# Substitutions in an antibody Fv against a TUDOR domain-containing protein

The target was the hypervirulence associated protein TUDOR domain-containing protein from Actinomycetes.

Target sequence: MAITQHDTVQWNTSQGTTEGTAVEKRTSDFTFEGQQFRASSDDPYWIVESDKTGSRAAHKESSLTKK

Starting Fv, numbered sequentially along each chain: VH: QVQLVQSGAEVKKPGASVKVSCKASGYTKNVPKVNWVRQAPGQGLEWMGWINTYSGKTNYAQKVQGRVTMTADTSTSTAYMDLRSLRSDDTAVYYCARPIYFPGGGLNEVWGQGTTVTVSS VL: DIVMTQTPLSLSVTPGQPASISCKSSQSLLDEEGNTFLYWYLQKPGQPPQLLIYKASNRVSGVPDRFSGSGSGTDFTLKISRVEAEDVGIYYCMQIVQPPYTFGQGTKVEIK

Backbone model:
Amino acid sequence: MAITQHDTVQWNTSQGTTEGTAVEKRTSDFTFEGQQFRASSDDPYWIVESDKTGSRAAHKESSLTKK
Amino acid sequence: QVQLVQSGAEVKKPGASVKVSCKASGYTKNVPKVNWVRQAPGQGLEWMGWINTYSGKTNYAQKVQGRVTMTADTSTSTAYMDLRSLRSDDTAVYYCARPIYFPGGGLNEVWGQGTTVTVSS
Amino acid sequence: DIVMTQTPLSLSVTPGQPASISCKSSQSLLDEEGNTFLYWYLQKPGQPPQLLIYKASNRVSGVPDRFSGSGSGTDFTLKISRVEAEDVGIYYCMQIVQPPYTFGQGTKVEIK
């Protein structure tokens, strides 16, 4: 399922399913909050933002569920 | 570079409603959430709620639940806070605030200038 | 609701001297990913609040390095190593780990 900017998405954490917003797609290698991420057009990442806390994280598009 | 400009001061009677606007200029596409915070005269800060400007999802503080509606118009980059059934203890300066995210993950926050709402008989 | 308690509520400082403000929360401010959702604000006279520190210890870009935040769990401190005239105002701590987001009562900092 394709994800676009501003979609509501869900992802898994150790505490269960978290919901938020897909804010920015990354299709090449990048650093986010001091961590290196290996992205490509075939295996993109999204910067997501939690509804609850506003915390941002990077997740593979394949690990997100569009709501 | 991002600025939030709020609507002007309002004087209202008990039982009336007020709608405060918060317009972003220099707005970036990656800022979905707007918080509303108020400050009664001589008092501290009180969070009222937030709206996600893309989904329309809201979360309201219990104290104002049932009396507040937060909305947004993405075409004009403007958020609104509508507070109904005003009481004298709603007299406050009302602020909107938005986060600013930097590419490497740093954070700042931008606040509107404040809108004074005075509720008196 | 998470209660945020600041001490002292008022502080009068000789210019150039240090200042320290405590903020205690009624519950841990750690999220499930290990982030600490404690923010520090300064409200200068006649101005809206401005963010100084996010996630307990991270200075906002442009905030002087004389400001530092520390702490974890439920106990947090904002330090100003050498207070200057432009540091006058009311300092607030705030949690955003869960709604309703809550502020401390504020600490007024004045120059002697």
């Amino acid at each position: 399922m394709a994800i676009t900017q501003h979609d509501t998405v869900q992802w898994n954490t150790s505490q269960g399913t978290t919901e938020g917003t897909a804010v920015e797609k990354r299709t090449s290698d990048f650093t986010f909050e001091g961590q290196q991420f290996r992205a490509s057009s075939d295996d993109p990442y999204w910067i997501v933002e939690s509804d609850k806390t506003g915390s941002r994280a990077a997740h593979k598009e394949s690990s997100l569920t569009k709501k | 570079q991002v600025q939030l400009v709020q609507s002007g001061a309002e004087v209202k009677k008990p039982g009336a409603s007020v709608k405060v606007s918060c317009k972003a200029s220099g707005y970036t596409k990656n800022v979905p959430k707007v918080n509303w915070v108020r400050q009664a005269p001589g008092q501290g800060l009180e969070w009222m709620g937030w709206i996600n400007t893309y989904s329309g999802k809201t979360n309201y503080a219990q104290k104002v639940q049932g009396r507040v509606t937060m909305t947004a118009d993405t075409s004009t980059s403007t958020a609104y806070m509508d507070l109904r059934s005003l009481r004298s203890d709603d007299t406050a300066v009302y602020y909107c605030a938005r986060p600013i995210y930097f590419p490497g993950g740093g954070l700042n926050e931008v606040w509107g200038q404040g809108t004074t709402v005075t509720v008196s008989s | 609701d998470i209660v945020m308690t600041q001490t002292p509520l008022s502080l009068s400082v000789t210019p150039g001297q240090p200042a320290s403000i405590s903020c205690k929360s009624s519950q841990s401010l750690l999220d499930e990913e290990g982030n600490t959702f404690l923010y520090w604000y300064l409200q200068k006279p006649g101005q809206p609040p401005q963010l100084l520190i996010y996630k307990a210890s991270n200075r906002v870009s442009g905030v002087p390095d004389r400001f530092s935040g520390s702490g974890s769990g439920t106990d947090f401190t904002l330090k100003i190593s050498r207070v200057e005239a432009e540091d006058v105002g009311i300092y607030y701590c705030m949690q955003i780990v869960q709604p309703p987001y809550t502020f401390g009562q504020g600490t007024k900092v004045e120059i002697k």

Every structure and outcome described here was predicted, and none was measured.

## Round 1: light-chain N35H

Light-chain N35H, in CDR-L1, was predicted to be harmless. Asparagine had only grazed target S55, and histidine made similarly faint contact with target E33 and S55. Neither side chain appeared to contribute much, and the starting design remained the parent.

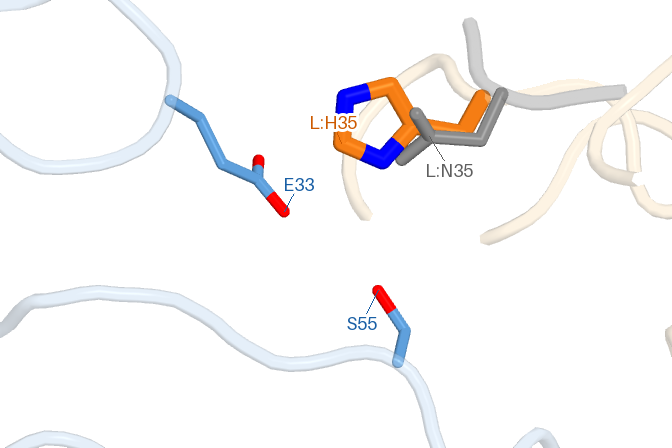
Light-chain N35H beside target E33 and S55, with the old side chain in gray, the new one in orange and target residues in blue. Here and below, any dashes link polar atoms that lie close in one sampled model; only those that persist from model to model count as bonds in the text.

## Round 2: light-chain E32L

The predicted effect of light-chain E32L, also in CDR-L1, was neutral. Leucine rested against target Q15 as glutamate had, while heavy-chain K33 gained packing against target D51. The contact with Q15 seemed not to need a negative charge. The parent kept its glutamate.

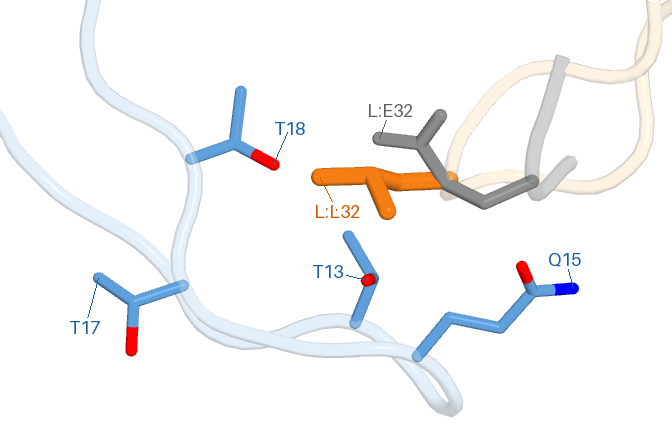
Light-chain E32L with target T13, Q15, T17 and T18.

## Round 3: heavy-chain Y54F

With heavy-chain Y54F in CDR-H2, the Fv was expected to bind about as well as the parent. Both rings lay against target H6, suggesting that the tyrosine hydroxyl added little. The substitution was not carried forward.

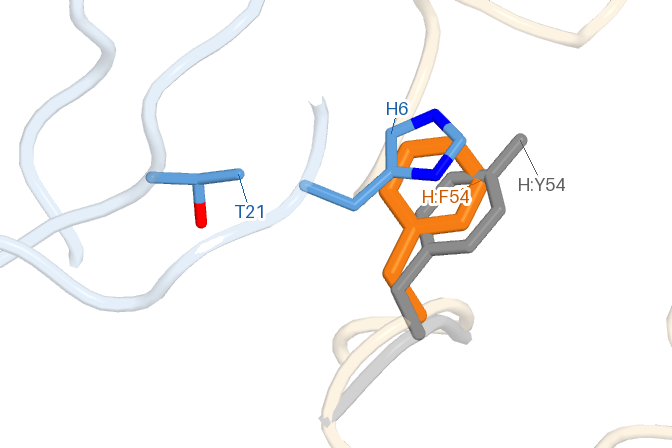
Heavy-chain Y54F with target H6 and T21.

## Round 4: light-chain I96T

Light-chain I96T, in CDR-L3, was predicted to be helpful, and the variant became the parent. Isoleucine had only brushed target K52 and T53, whereas threonine formed a hydrogen bond to the backbone of T53. Elsewhere, heavy-chain P32 lost its packing against target E49. A small polar side chain probably suited the exposed backbone of this target loop better than a bulkier hydrocarbon.

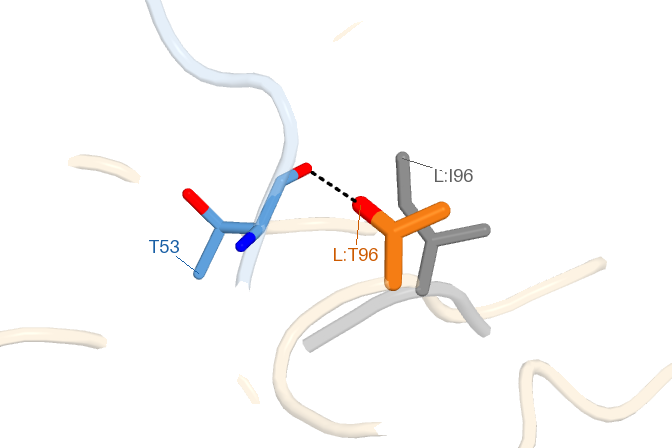
Light-chain I96T beside target T53.

## Round 5: heavy-chain N30K

Heavy-chain N30K, in CDR-H1, was expected to give a weaker binder and was set aside. Asparagine had packed against target V23 and made a backbone hydrogen bond to target R56. Lysine kept neither and only skimmed target H6, and the backbone hydrogen bond from heavy-chain P103 to target R26 also disappeared. A long, positive side chain may have been hard to accommodate near R56.

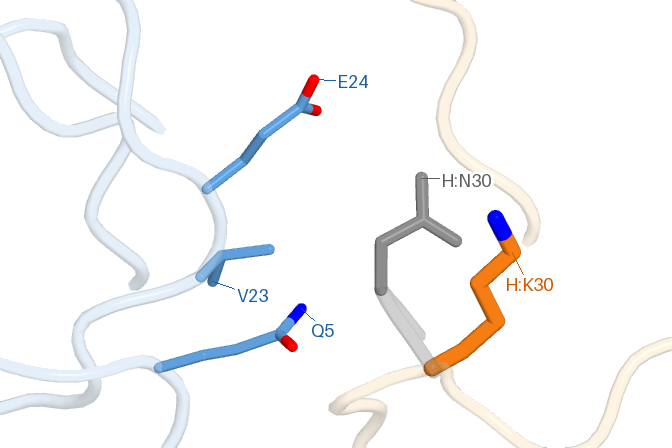
Heavy-chain N30K with target Q5, V23 and E24.

## Round 6: heavy-chain Y54L

For heavy-chain Y54L, the predicted effect was negative, so tyrosine stayed. Its ring had lain against target H6, but the leucine variant could not be placed reliably, leaving no new contacts to explain the result. Since phenylalanine had been tolerated, loss of the flat aromatic surface was a plausible cause.

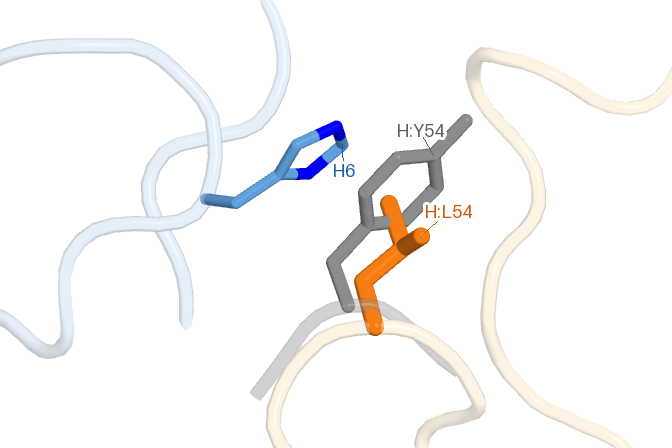
Heavy-chain Y54L beside target H6.

## Round 7: light-chain E33H

Light-chain E33H, in CDR-L1, was predicted to be harmless. Glutamate had packed against target T13, which histidine scarcely reached, and heavy-chain P103 again lost its backbone hydrogen bond to target R26. Neither contact appeared essential. The parent was unchanged.

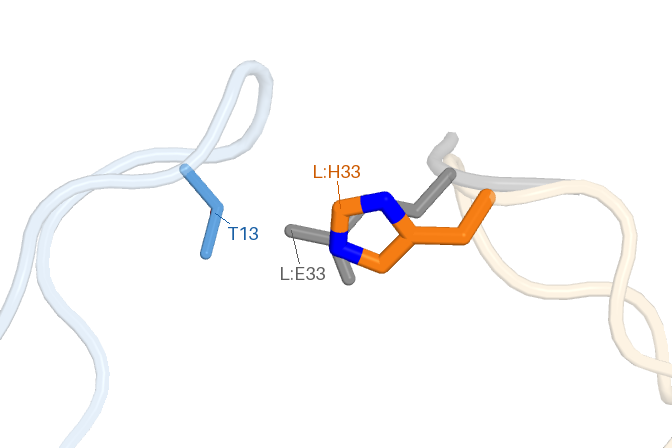
Light-chain E33H beside target T13.

## Round 8: light-chain Y101L

Light-chain Y101L, in CDR-L3, was predicted to be harmful and was not kept. Tyrosine had hydrogen-bonded to the backbone of target K52. Leucine, with no polar group on its side chain, packed against target T53 instead, and the Fv shifted on the target.

In the new pose, heavy-chain K33 met target G54, and heavy-chain W50 gained packing against target K52 and a hydrogen bond to its backbone. However, heavy-chain N30, N52 and P103 lost their hydrogen bonds to target R56, T21 and R26, respectively. The tyrosine may therefore have helped set the orientation of both chains.

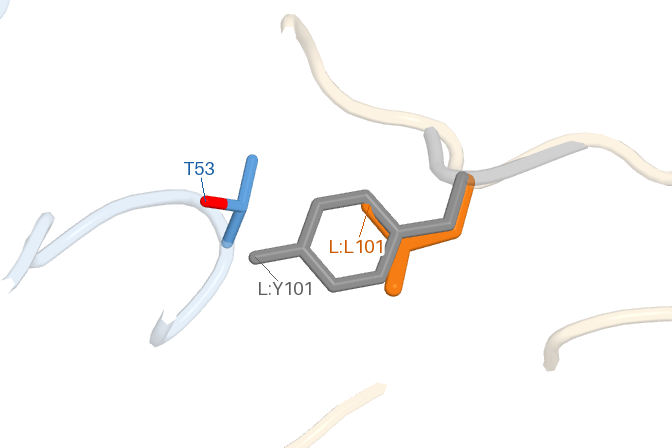
Light-chain Y101L beside target T53, with the old binder laid onto the new pose.

## Round 9: heavy-chain K33R

The predicted effect of heavy-chain K33R, in CDR-H1, was strongly positive, making this variant the parent. Lysine had formed a salt bridge with target E49. Arginine preserved it and added hydrogen bonds to the backbone of target S50 and D51. Its broad guanidinium group can donate hydrogen bonds in several directions, which probably let it engage the acid and the neighboring backbone together.

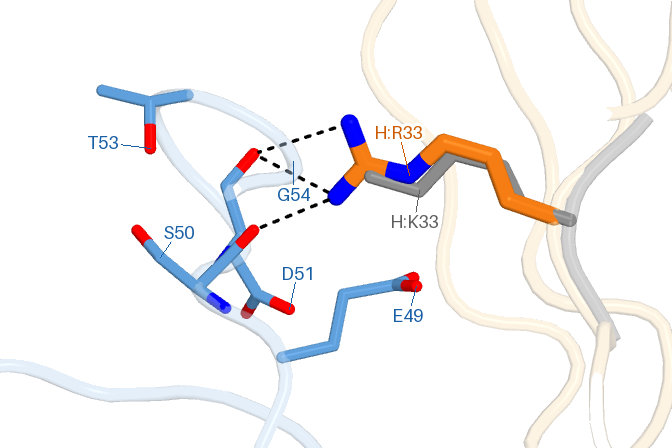
Heavy-chain K33R with target E49, S50, D51, T53 and G54.

## Round 10: heavy-chain Y54F

Heavy-chain Y54F, repeated on the new parent, was again predicted to be harmless. Phenylalanine preserved the packing against target H6, although heavy-chain K29 lost its contact with target Q5 and its backbone hydrogen bond to H6. Those losses carried no evident cost, and the parent retained tyrosine.

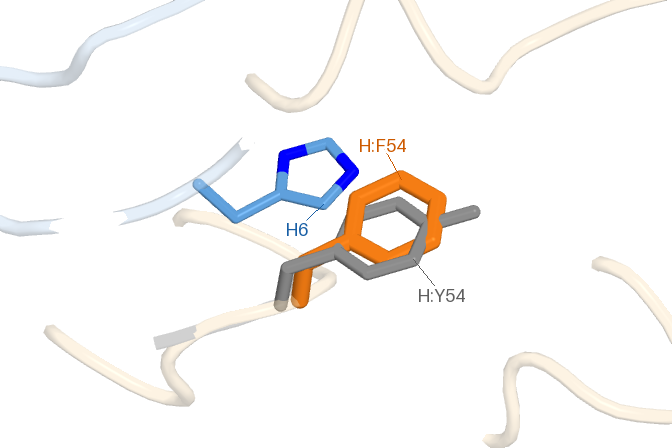
Heavy-chain Y54F beside target H6.

## Round 11: light-chain Q98N

Light-chain Q98N, in CDR-L3, was expected to leave binding much as it was. Glutamine had made marginal contact with target K52, while the shorter asparagine hydrogen-bonded to it. Heavy-chain N30 also gained a hydrogen bond to target Q5. Such bonds may have brought little because they replaced similar ones with water. The substitution was not adopted.

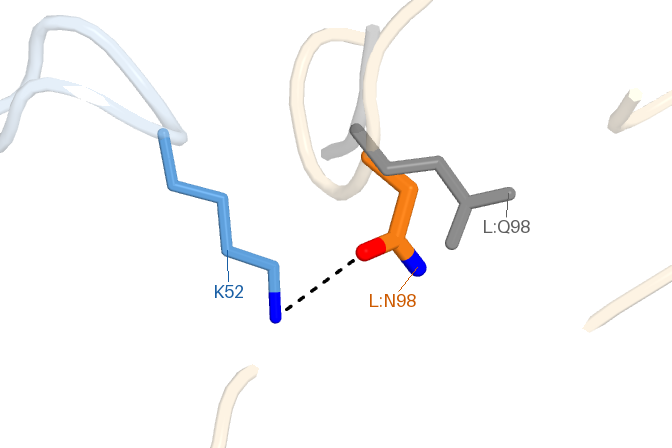
Light-chain Q98N beside target K52.

## Round 12: light-chain T96S

For light-chain T96S, the predicted effect was neutral, and threonine stayed. Serine lost the hydrogen bond to the backbone of target T53 and only brushed K52 and T53, while heavy-chain N30 gained a hydrogen bond to target Q5. Threonine's advantage over isoleucine may thus have owed more to small size and polarity than to that particular bond.

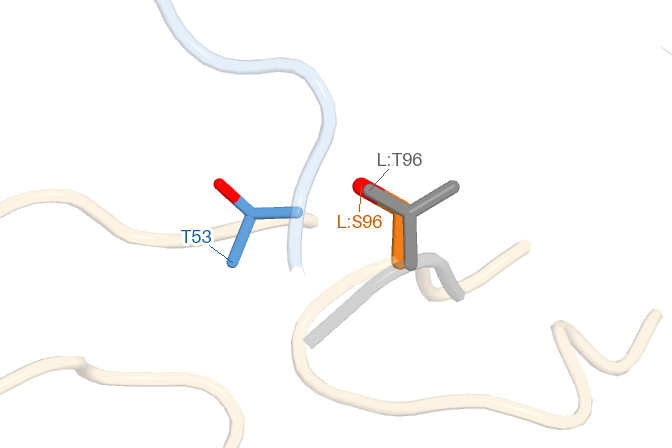
Light-chain T96S beside target T53.

## Round 13: heavy-chain R33I

The heavy-chain R33I variant was expected to be a far weaker binder and was dropped. Isoleucine hardly reached target E49 and D51, giving up the salt bridge and the hydrogen bonds to the S50 and D51 backbone. Heavy-chain K29 also came away from target Q5, and new contacts from heavy-chain N30 to target Q5, H6 and V23 did not compensate. A short nonpolar residue presumably left this acidic patch without a suitable partner.

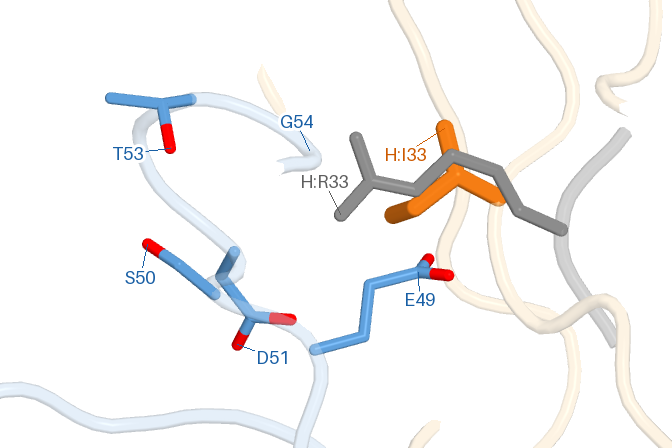
Heavy-chain R33I with target E49, S50, D51, T53 and G54.

## Round 14: heavy-chain Y54N

Heavy-chain Y54N was predicted to be harmful, leaving the parent in place. Asparagine still packed against target H6 and even hydrogen-bonded to it. Heavy-chain Y101 gained a hydrogen bond to target E49 and light-chain E32 met target T13, while heavy-chain K29 lost its contacts with target Q5 and H6. Those same K29 losses had been tolerated in round 10, so the missing aromatic ring was the likelier cause.

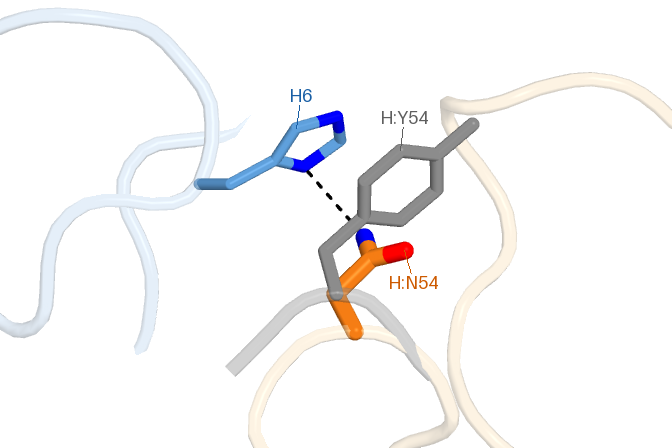
Heavy-chain Y54N beside target H6.

## Round 15: heavy-chain Y54K

With heavy-chain Y54K, the Fv was expected to be a weaker binder, and the substitution was not kept. Lysine lay against target H6 as tyrosine had, and heavy-chain N30 gained contacts with target Q5 and V23. The contacts alone did not explain the decline. Across the variants at this position, however, only phenylalanine matched tyrosine, suggesting that the histidine favored an aromatic neighbor.

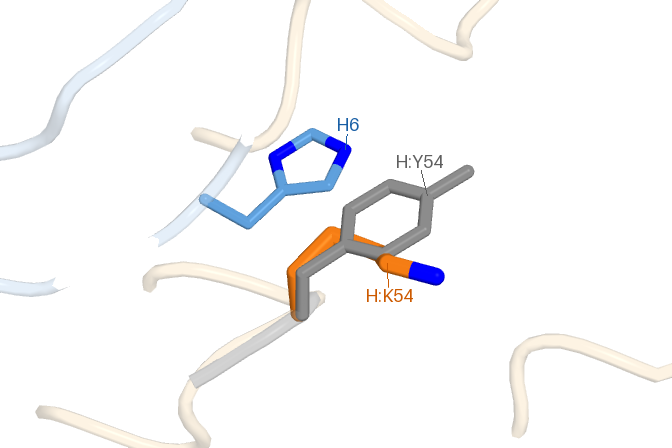
Heavy-chain Y54K beside target H6.

## Round 16: light-chain T96D

The predicted effect of light-chain T96D was strongly negative, so the parent kept threonine. Aspartate lost the hydrogen bond to the backbone of target T53 and only grazed K52 and T53. New contacts from heavy-chain N30 to target Q5 and V23, and from heavy-chain Y101 to target E49, did not rescue it. Serine had lost the same bond without penalty, which pointed to charge: a carboxylate may have been costly to strip of water near backbone carbonyls.

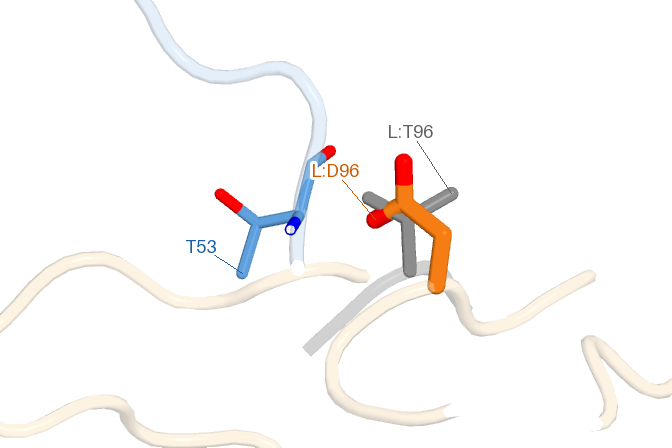
Light-chain T96D beside target T53.

## Round 17: heavy-chain R33F

Heavy-chain R33F was predicted to be very harmful, and arginine was retained. Phenylalanine packed against target E49 and D51 but could supply neither the salt bridge nor the hydrogen bonds to the backbone. Heavy-chain N30 gained contact with target V23 and heavy-chain Y101 with E49, while heavy-chain K29 lost its packing against target Q5. Together with isoleucine, this suggested that filling the space could not replace charge and hydrogen bonding.

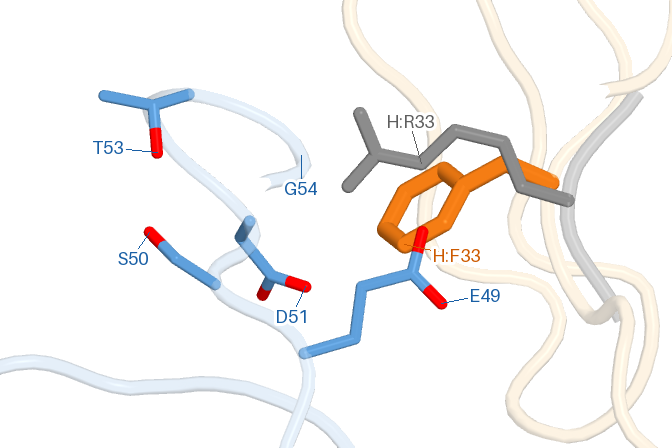
Heavy-chain R33F with target E49, S50, D51, T53 and G54.

## Round 18: heavy-chain P99R

Heavy-chain P99R, in CDR-H3, was expected to give a stronger binder and was carried forward. Proline had made no consistent contact with the target, and arginine only brushed target T53, so direct contacts did not explain the gain. A change in loop flexibility or longer-range attraction to the target's acidic residues may have contributed.

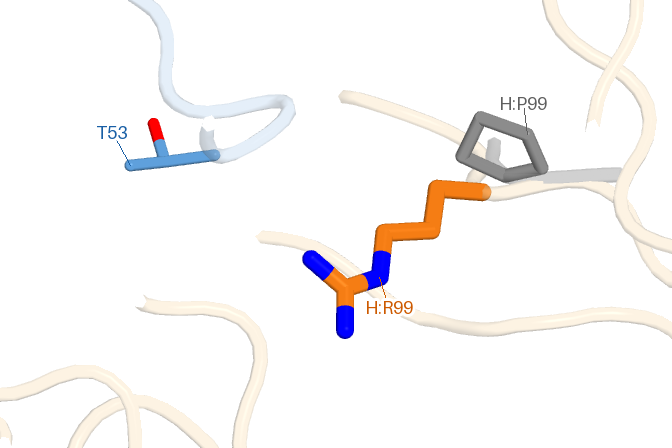
Heavy-chain P99R beside target T53.

## The final design

The best design combined heavy-chain K33R/P99R with light-chain I96T and was expected to be a far stronger binder than the starting Fv. Its interface was modelled with confidence.

Final sequence: VH: QVQLVQSGAEVKKPGASVKVSCKASGYTKNVPRVNWVRQAPGQGLEWMGWINTYSGKTNYAQKVQGRVTMTADTSTSTAYMDLRSLRSDDTAVYYCARRIYFPGGGLNEVWGQGTTVTVSS VL: DIVMTQTPLSLSVTPGQPASISCKSSQSLLDEEGNTFLYWYLQKPGQPPQLLIYKASNRVSGVPDRFSGSGSGTDFTLKISRVEAEDVGIYYCMQTVQPPYTFGQGTKVEIK

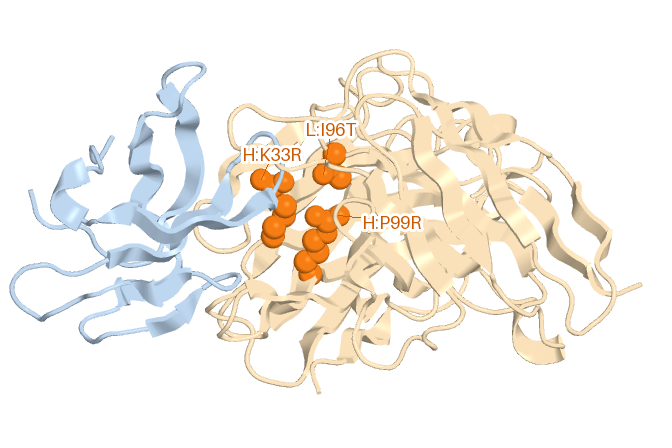
The whole final complex, with the target in pale blue, the binder in pale orange and the side chains that differ from the start as orange spheres.

## What the predictions favored

The strongest preferences centered on the target stretch from E49 to T53. Heavy-chain position 33 favored arginine, with lysine, isoleucine and phenylalanine all far behind. In the final model, that arginine hydrogen-bonded to the backbone of target S50 and D51, although its earlier salt bridge with E49 was no longer seen. Light-chain position 96 favored a small, uncharged polar residue, either threonine or serine. Light-chain position 101 favored tyrosine, which reached the backbone of target K52, and heavy-chain position 99 favored arginine over proline for reasons that remained unclear.

Elsewhere, the predictions favored tyrosine or phenylalanine at heavy-chain position 54, against target H6, and asparagine over lysine at heavy-chain position 30. The final interface also included salt bridges from heavy-chain K57 to target E19 and D51 and from light-chain K55 to target E33, but these binder residues were never varied. Light-chain positions 32, 33, 35 and 98 each tolerated the one substitution tried.

The changes most worth avoiding were a hydrophobic residue at heavy-chain position 33 and aspartate at light-chain position 96, followed by loss of the ring at heavy-chain position 54, leucine at light-chain position 101 and lysine at heavy-chain position 30. Extra contacts elsewhere did not make up for unsuitable chemistry at these sites.